Client: What is the target, and where does the binder sit?

Consultant: It is membrane-associated Zn-dependent protease 1 from Pseudomonas, possibly just one domain. The site combines strands, nearby loops and a helix.

Client: The target sequence is: MKNRWLGAAAVIIVSTCFVGNSSAAPELEVKFHMGLGNGTTQEVGGTLANTGDAPIAQGYLVITPVATQCHPQASVLYQFGLLAPGEEQEFRVPVTERFSSYRLQMGAFDGQGFAVAAKDANQLVLDERISEERENCNSAREVSSK

My starting minibinder, 77 residues long, is: NEEKFIEVEAEVLELIEDEDGDEISFVADVQLPDGRTVFISMVAKRSAPNVYSAKFFFNGRRYTLYLDKNKLRLLLQ

In silico complex, binder last:
């Protein structure tokens, strides 16, 4: 018996036959973001958008500034309200302490308070860098602990 | 309209090109003329051979960023 699998092909084919008709759904997207962490004042800013076809009732960003050697600082909450389909909005979040990097988290809710899809438009690059950034953090802390 | 360019130095930390070369996703540290560093995370679209651009709105101003062979230029509107 070679590598014959009786039912695998049938299962795969059936799943692709159903087109999910687009129901009205909001989607939060952070289009881009940037951080200024070494000035007289510090901030993280960018653009958020509703890339879906239904309203976002409200949402949030959480910015966690990170000092040297990957020491996280107190998180800062940014809240926003109604975001119509296709609408874009600038955000600017002041940060008290100097930082060398930051982490960004986000969430949004529809008019009934259910969580909706949210993403960073540049997620592909962020995902690609995760292993390198963790390794850099580990290396920085090893030097500090010695 | 009168365009004002600010040429900036940048270190591209990571860059991924899509299969067709029509978009790049990148992160970079950009050195402002006053010596401050800004981290940028964005997607840029090809506007000419080896040139990618993105428009963004920050701090009440509109910018067009151009990336050409690891050079960044900001167009202030």

Consultant: Every structure and binding effect here comes from computation, not experiment. Each round is compared with the template, the best design so far.

Client: The binder's Ser25 hydrogen-bonds to target Asn122 and touches Val125, while its Phe58 lies against target Met34 and Glu43. Is binding gained or reduced with Ser25Asp + Phe58Gly?

Consultant: Sharply reduced, by prediction, with no reliable bound arrangement. Glycine removes a ring that covers Met34, a plausible cost, though the aspartate may contribute. The template stays.

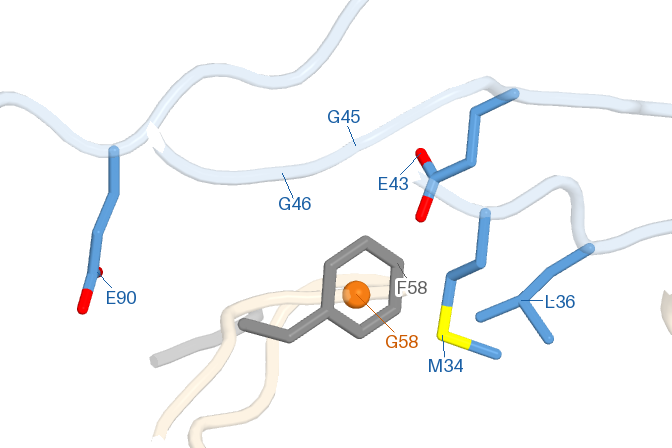
Phe58Gly near target Met34, Leu36 and Glu43, with the old side chain gray, the new orange and target residues blue. Throughout, dashed lines are the polar contacts of just the one model drawn; only those that persist from model to model count as bonds in the text.

Client: Evaluate Glu14Arg + Phe26Pro + Ser41Lys. Glu14 touches target Val125, Glu128 and Arg129. Phe26's backbone bonds to target Asn122, as does Ser41, which also pairs backbones with target His33.

Consultant: Predicted affinity decreases greatly, and no dependable placement emerges. Proline may distort its strand, or lysine may crowd the pairing site. None is kept.

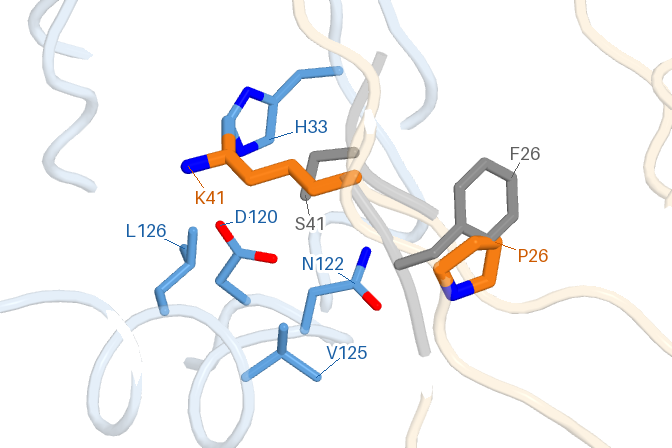
Ser41Lys and Phe26Pro near target His33, Asn122 and Val125.

Client: Arg36 rests on target Leu36 and Gly39, while Leu75 has no stable target contact. Does Arg36Asp + Leu75Phe sacrifice strength?

Consultant: No, predicted strength improves, and this becomes the template. Asp36 keeps the Leu36 contact, binder Val38 now reaches it too, and Phe75 stays off the interface. A shorter residue may let the strand settle closer.

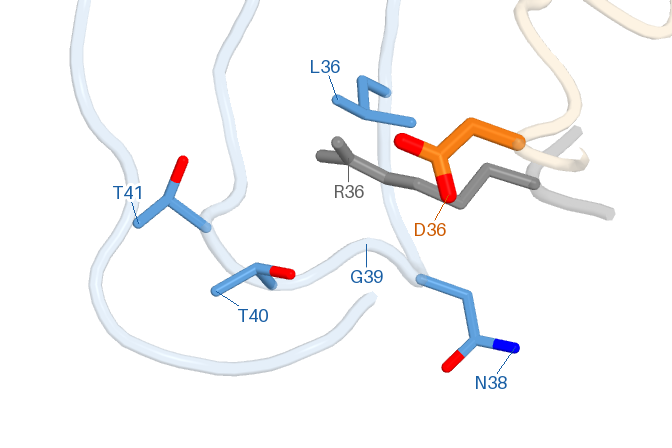
Arg36Asp near target Leu36, Asn38 and Gly39.

Client: Phe39 pairs backbones with target Gly35 and touches Tyr102. Ser41 meets target His33 and Asn122, and Phe58 covers Met34 and Glu43. Weaker or stronger with Phe39Arg + Ser41Thr + Phe58Tyr?

Consultant: Stronger, as modelled, so all three carry forward. Both backbone pairings survive, and Tyr58 still covers Met34. Thr41 contacts target His33, Asn122 and Leu126, so its extra methyl may fill space between strand and helix. A backbone bond to Asn122 shifts from binder Phe26 to Val43. Arg39 sits near target Arg129, a possible repulsion.

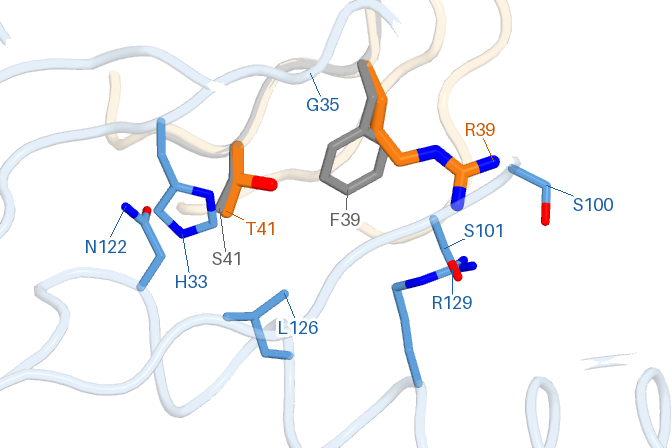
Ser41Thr and Phe39Arg near target His33, Gly35, Leu126 and Arg129.

Client: Phe5 makes no steady contact, Glu14 lies near target Glu128 and Glu132, and Val43's backbone bonds to target Asn122. What happens with Phe5Glu + Glu14Gln + Val43Thr?

Consultant: Predicted binding goes up, giving a new template. Gln14 keeps the helix contacts without the like-charge repulsion, and Thr43 adds a second hydrogen bond to Asn122. Either could explain the gain. Glu5 stays clear of the target.

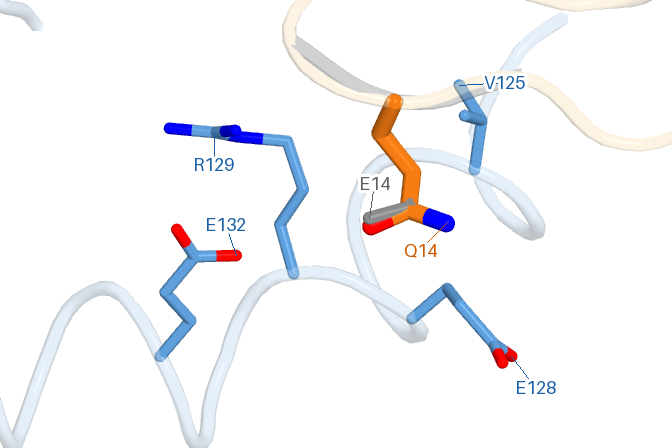
Glu14Gln near target Val125, Glu128, Arg129 and Glu132.

Client: Leu13 leans on target Arg129, and Met42 on target Phe32. Identify the impact of Leu13Gln + Met42Leu.

Consultant: Computed binding strength decreases steeply, so both are dropped. Gln13 only grazes Arg129, Leu42 still meets Phe32, and binder Ser25 loses its Asn122 bond. Leucine at 13 may suit the nonpolar stretch of the arginine side chain better.

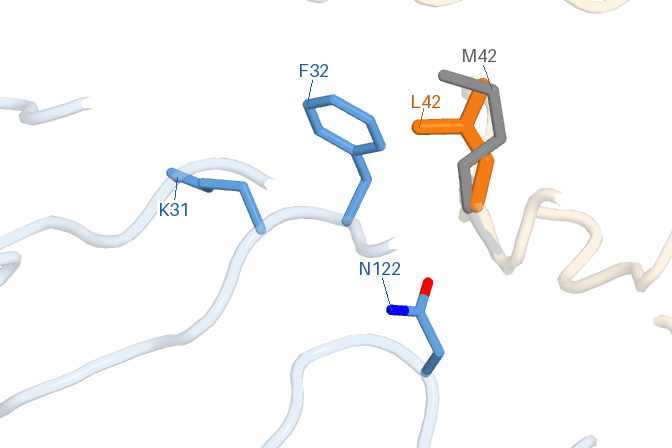
Met42Leu near target Lys31, Phe32 and Asn122.

Client: Thr41 contacts target His33, Asn122 and Leu126, while Arg62 and Leu67 lack steady target contacts. Is binding gained or reduced with Thr41Ser + Arg62Glu + Leu67Ile?

Consultant: Greatly reduced in the prediction, which finds no convincing complex. Losing the methyl may matter, but the starting design docks with serine there, so the other mutations could share responsibility. The template stands.

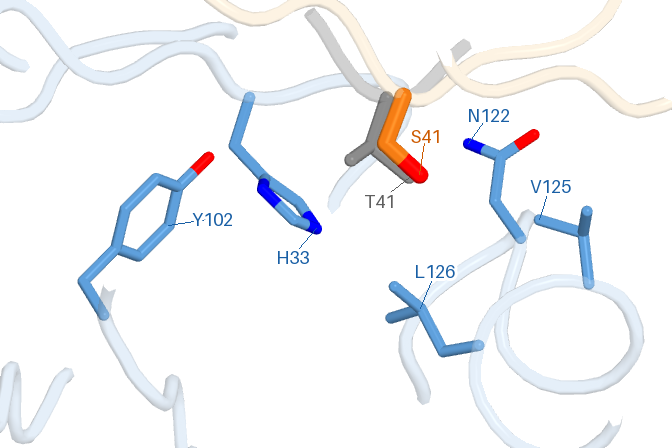
Thr41Ser, overlaid on the template's pose, near target His33, Asn122 and Leu126.

Client: Evaluate Val27Ser + Thr37Ile + Thr41Ser. Val27 sits against target Val125 and Arg129, Thr37 skims target Gly35 and Leu36, and Thr41 reaches target His33, Asn122 and Leu126.

Consultant: Expected affinity decreases a lot, and none is kept. Ser27 hardly reaches the helix, Ser41 loses Leu126, and Ile37 remains peripheral. Binder Asn59 also loses target Arg92. The two serines probably leave too little nonpolar surface against the helix.

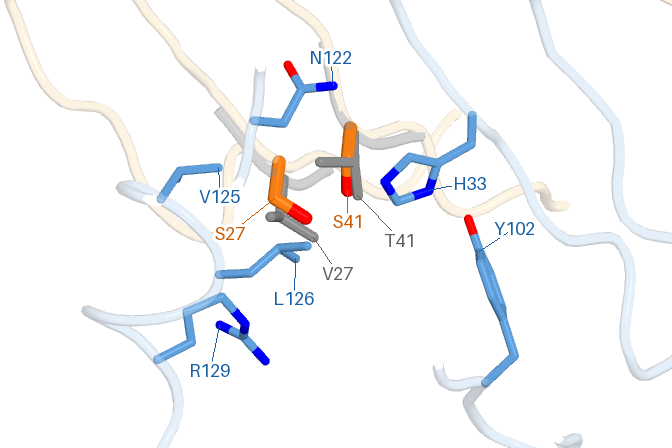
Thr41Ser and Val27Ser near target His33, Val125, Leu126 and Arg129.

Client: Leu13 contacts target Arg129, Ser25 bonds to target Asn122, and Phe26 brushes target Val125. Does Leu13Tyr + Ser25Lys + Phe26Leu sacrifice strength?

Consultant: Yes, predicted strength is sacrificed, so the template stays. Tyr13 scarcely meets Arg129, and Leu26 remains marginal. Lys25 trades Asn122 for a bond to target Ala121's backbone and touches Leu124 and Val125. Those contacts may not offset the loss at 13.

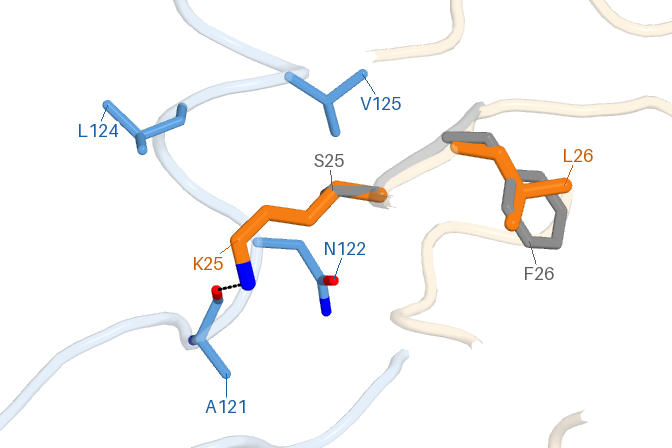
Ser25Lys and Phe26Leu near target Ala121, Asn122, Leu124 and Val125.

Client: Leu13 lies on target Arg129, and Gln14 spans Val125, Glu128 and Arg129. Weaker or stronger with Leu13Glu + Gln14Tyr?

Consultant: Much weaker, as computed, and both are discarded. Glu13 forms a salt bridge with Arg129 and Tyr14 bonds to target Glu132, but Tyr14 leaves Val125 and Glu128, and binder Ser25 loses its Asn122 bond. New polar links apparently cannot replace the close fit.

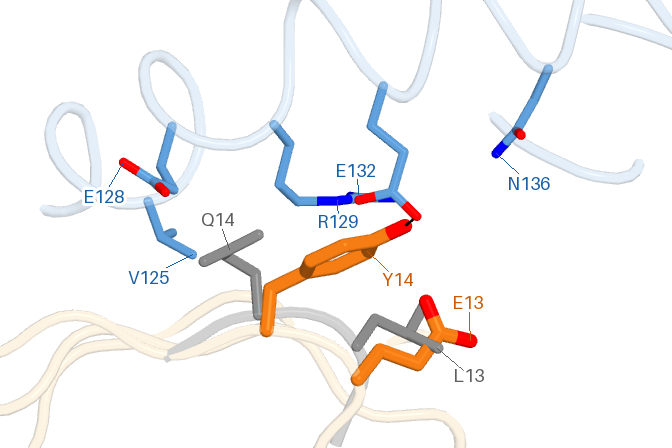
Gln14Tyr and Leu13Glu near target Val125, Arg129 and Glu132.

Client: Ile16 touches target Leu124, Val125 and Glu128, while Val30 has no lasting contact. What happens with Ile16His + Val30Ile?

Consultant: Binding is predicted to go up, and both join the template. His16 retains Val125 and hydrogen-bonds to Glu128, while binder Leu13 gains a backbone bond to target Arg129. Histidine probably suits this partly nonpolar, partly acidic spot, though Ile30 could help indirectly.

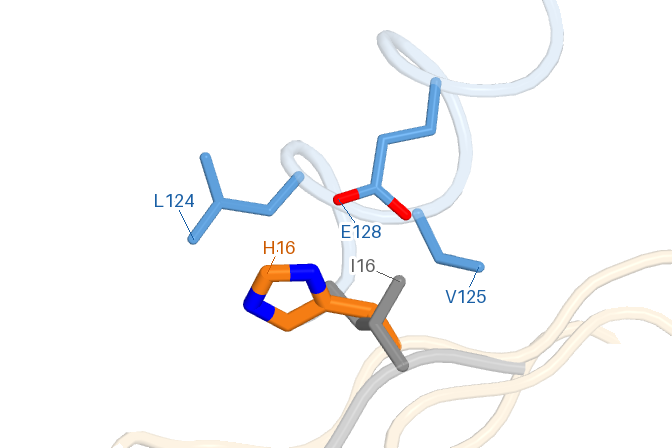
Ile16His near target Leu124, Val125 and Glu128.

Client: Gln14 spans target Val125, Glu128 and Arg129, Thr41 sits among target His33, Asn122 and Leu126, and Gly60 lacks steady contact. Identify the impact of Gln14Asn + Thr41Phe + Gly60Ala.

Consultant: Modelled strength decreases heavily, so the template holds. Asn14 bonds to Arg129 but reaches neither Val125 nor Glu128. Phe41 keeps its neighbours, yet binder Leu13 loses Arg129 and Tyr58 loses a bond to target Glu43. The bulky ring may shift the binder, or alanine may strain its loop.

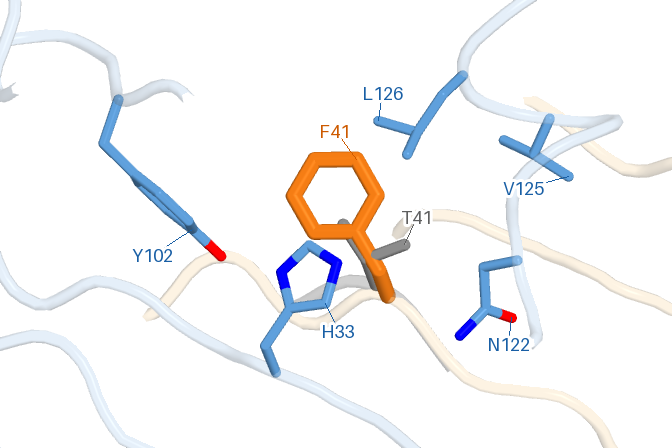
Thr41Phe near target His33, Tyr102, Asn122 and Leu126.

Client: Glu7 has no steady contact, Leu15 skims target Val125 and Glu128, and Asp36 touches target Leu36. Is binding gained or reduced with Glu7Asp + Leu15Glu + Asp36Thr?

Consultant: Gained, by prediction, and all three are adopted. The new residues have little or no target contact, so they offer no direct explanation. However, binder Thr37 now bonds twice to target Asn38, and Phe57 meets target Glu90, suggesting a subtle repositioning.

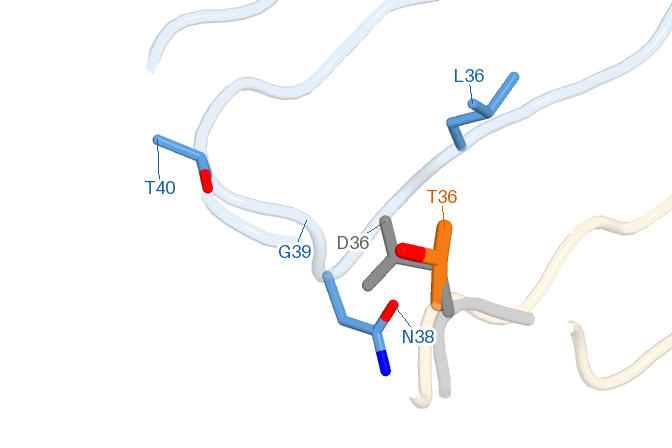
Asp36Thr near target Leu36, Asn38 and Gly39.

Client: Evaluate Val27Ile + Ile40Leu. Val27 contacts target Val125 and Arg129, and Ile40 rests on target Met34.

Consultant: No discernible effect on predicted affinity, so the template is unchanged. Ile27 additionally reaches target Leu126, and Leu40 keeps Met34. Both positions seem to tolerate similar hydrophobic residues.

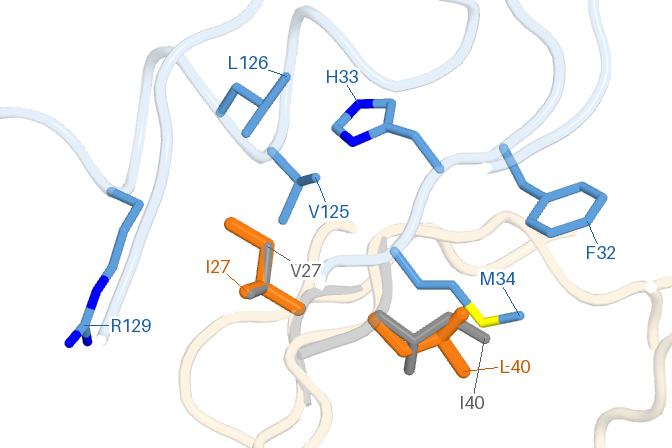
Val27Ile and Ile40Leu near target Met34, Val125, Leu126 and Arg129.

Client: Asp18 has no regular target contact. Asn59 bonds to target Arg92 and, through its backbone, Glu90. Does Asp18Ser + Asn59Asp sacrifice strength?

Consultant: No, computed strength is about preserved, though neither is adopted. Asp59 keeps the Glu90 bond and makes a salt bridge with Arg92. The cost of stripping water from the charges may cancel the benefit.

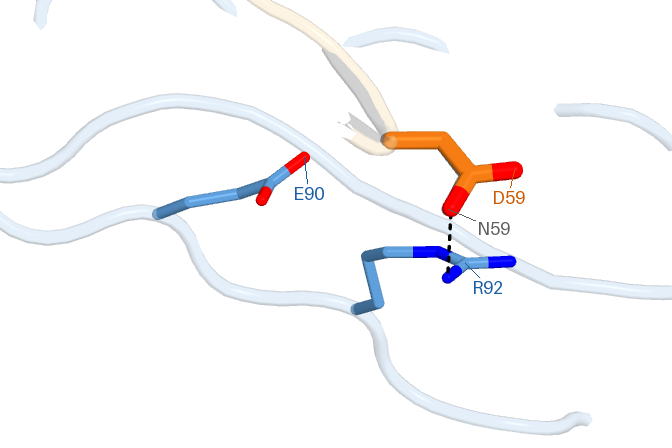
Asn59Asp beside target Glu90 and Arg92.

Client: With Asn59 still bonded to those residues and Leu72 off the interface, is Asn59Asp + Leu72Ile weaker or stronger?

Consultant: Neither, in the prediction, and the template stays. The salt bridge reappears and Ile72 makes no steady contact. A neutral hydrogen bond to target Arg92 seems sufficient.

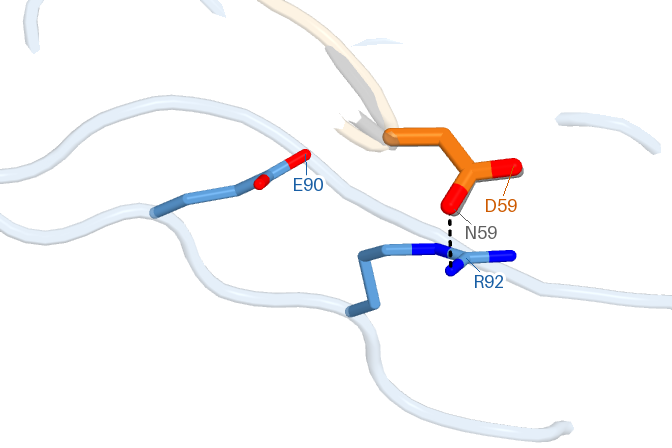
Asn59Asp with target Glu90 and Arg92.

Client: Met42 meets target Phe32. Tyr58 now covers target Met34, Leu36, Gly45 and Arg92 and bonds to Glu43. What happens with Met42Ser + Tyr58Lys?

Consultant: Expected binding goes far down, with no trustworthy docking, and both are rejected. Each removes hydrophobic cover from the target's strands, the likely cause.

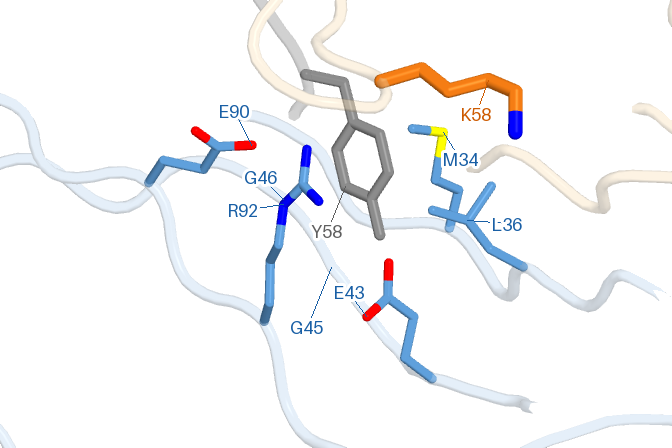
Tyr58Lys near target Met34, Leu36, Glu43 and Arg92.

Client: Which design comes out best?

Consultant: The template formed by Glu7Asp + Leu15Glu + Asp36Thr. It is predicted to bind far better than the start, with a confidently modelled interface.

Its sequence is: NEEKEIDVEAEVLQEHEDEDGDEISFVADIQLPDGTTVRITMTAKRSAPNVYSAKFFYNGRRYTLYLDKNKLRLFLQ

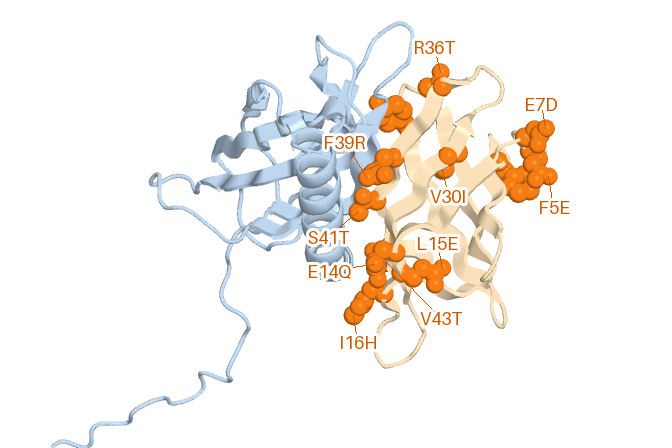
The whole final complex, target pale blue and binder pale orange, with side chains that differ from the start as orange spheres.

Client: What does this target want from a binder?

Consultant: The predictions favor a strand whose backbone pairs with target Gly35 and His33 through binder positions 39 and 41. Threonine at 41 fits against the helix, and Arg39 ends up in a salt bridge with target Glu133. Hydrophobic Val38, Ile40, Met42 and Phe56, plus an aromatic at 58, cover the target's Phe32 and Met34 patch.

Along the helix, they favor Leu13 against target Arg129, neutral Gln14, His16 bonding to target Glu128, and valine or isoleucine at 27. Elsewhere, Thr37, Thr43 and Asn59 bond to target Asn38, Asn122 and Arg92, respectively.

They disfavor variants that replace Leu13 or Met42, put serine at 27, remove the ring at 58, or put a large residue at 41. Adding a salt bridge is no guarantee of a predicted gain. Because every round combines mutations, these single-position preferences remain inferences.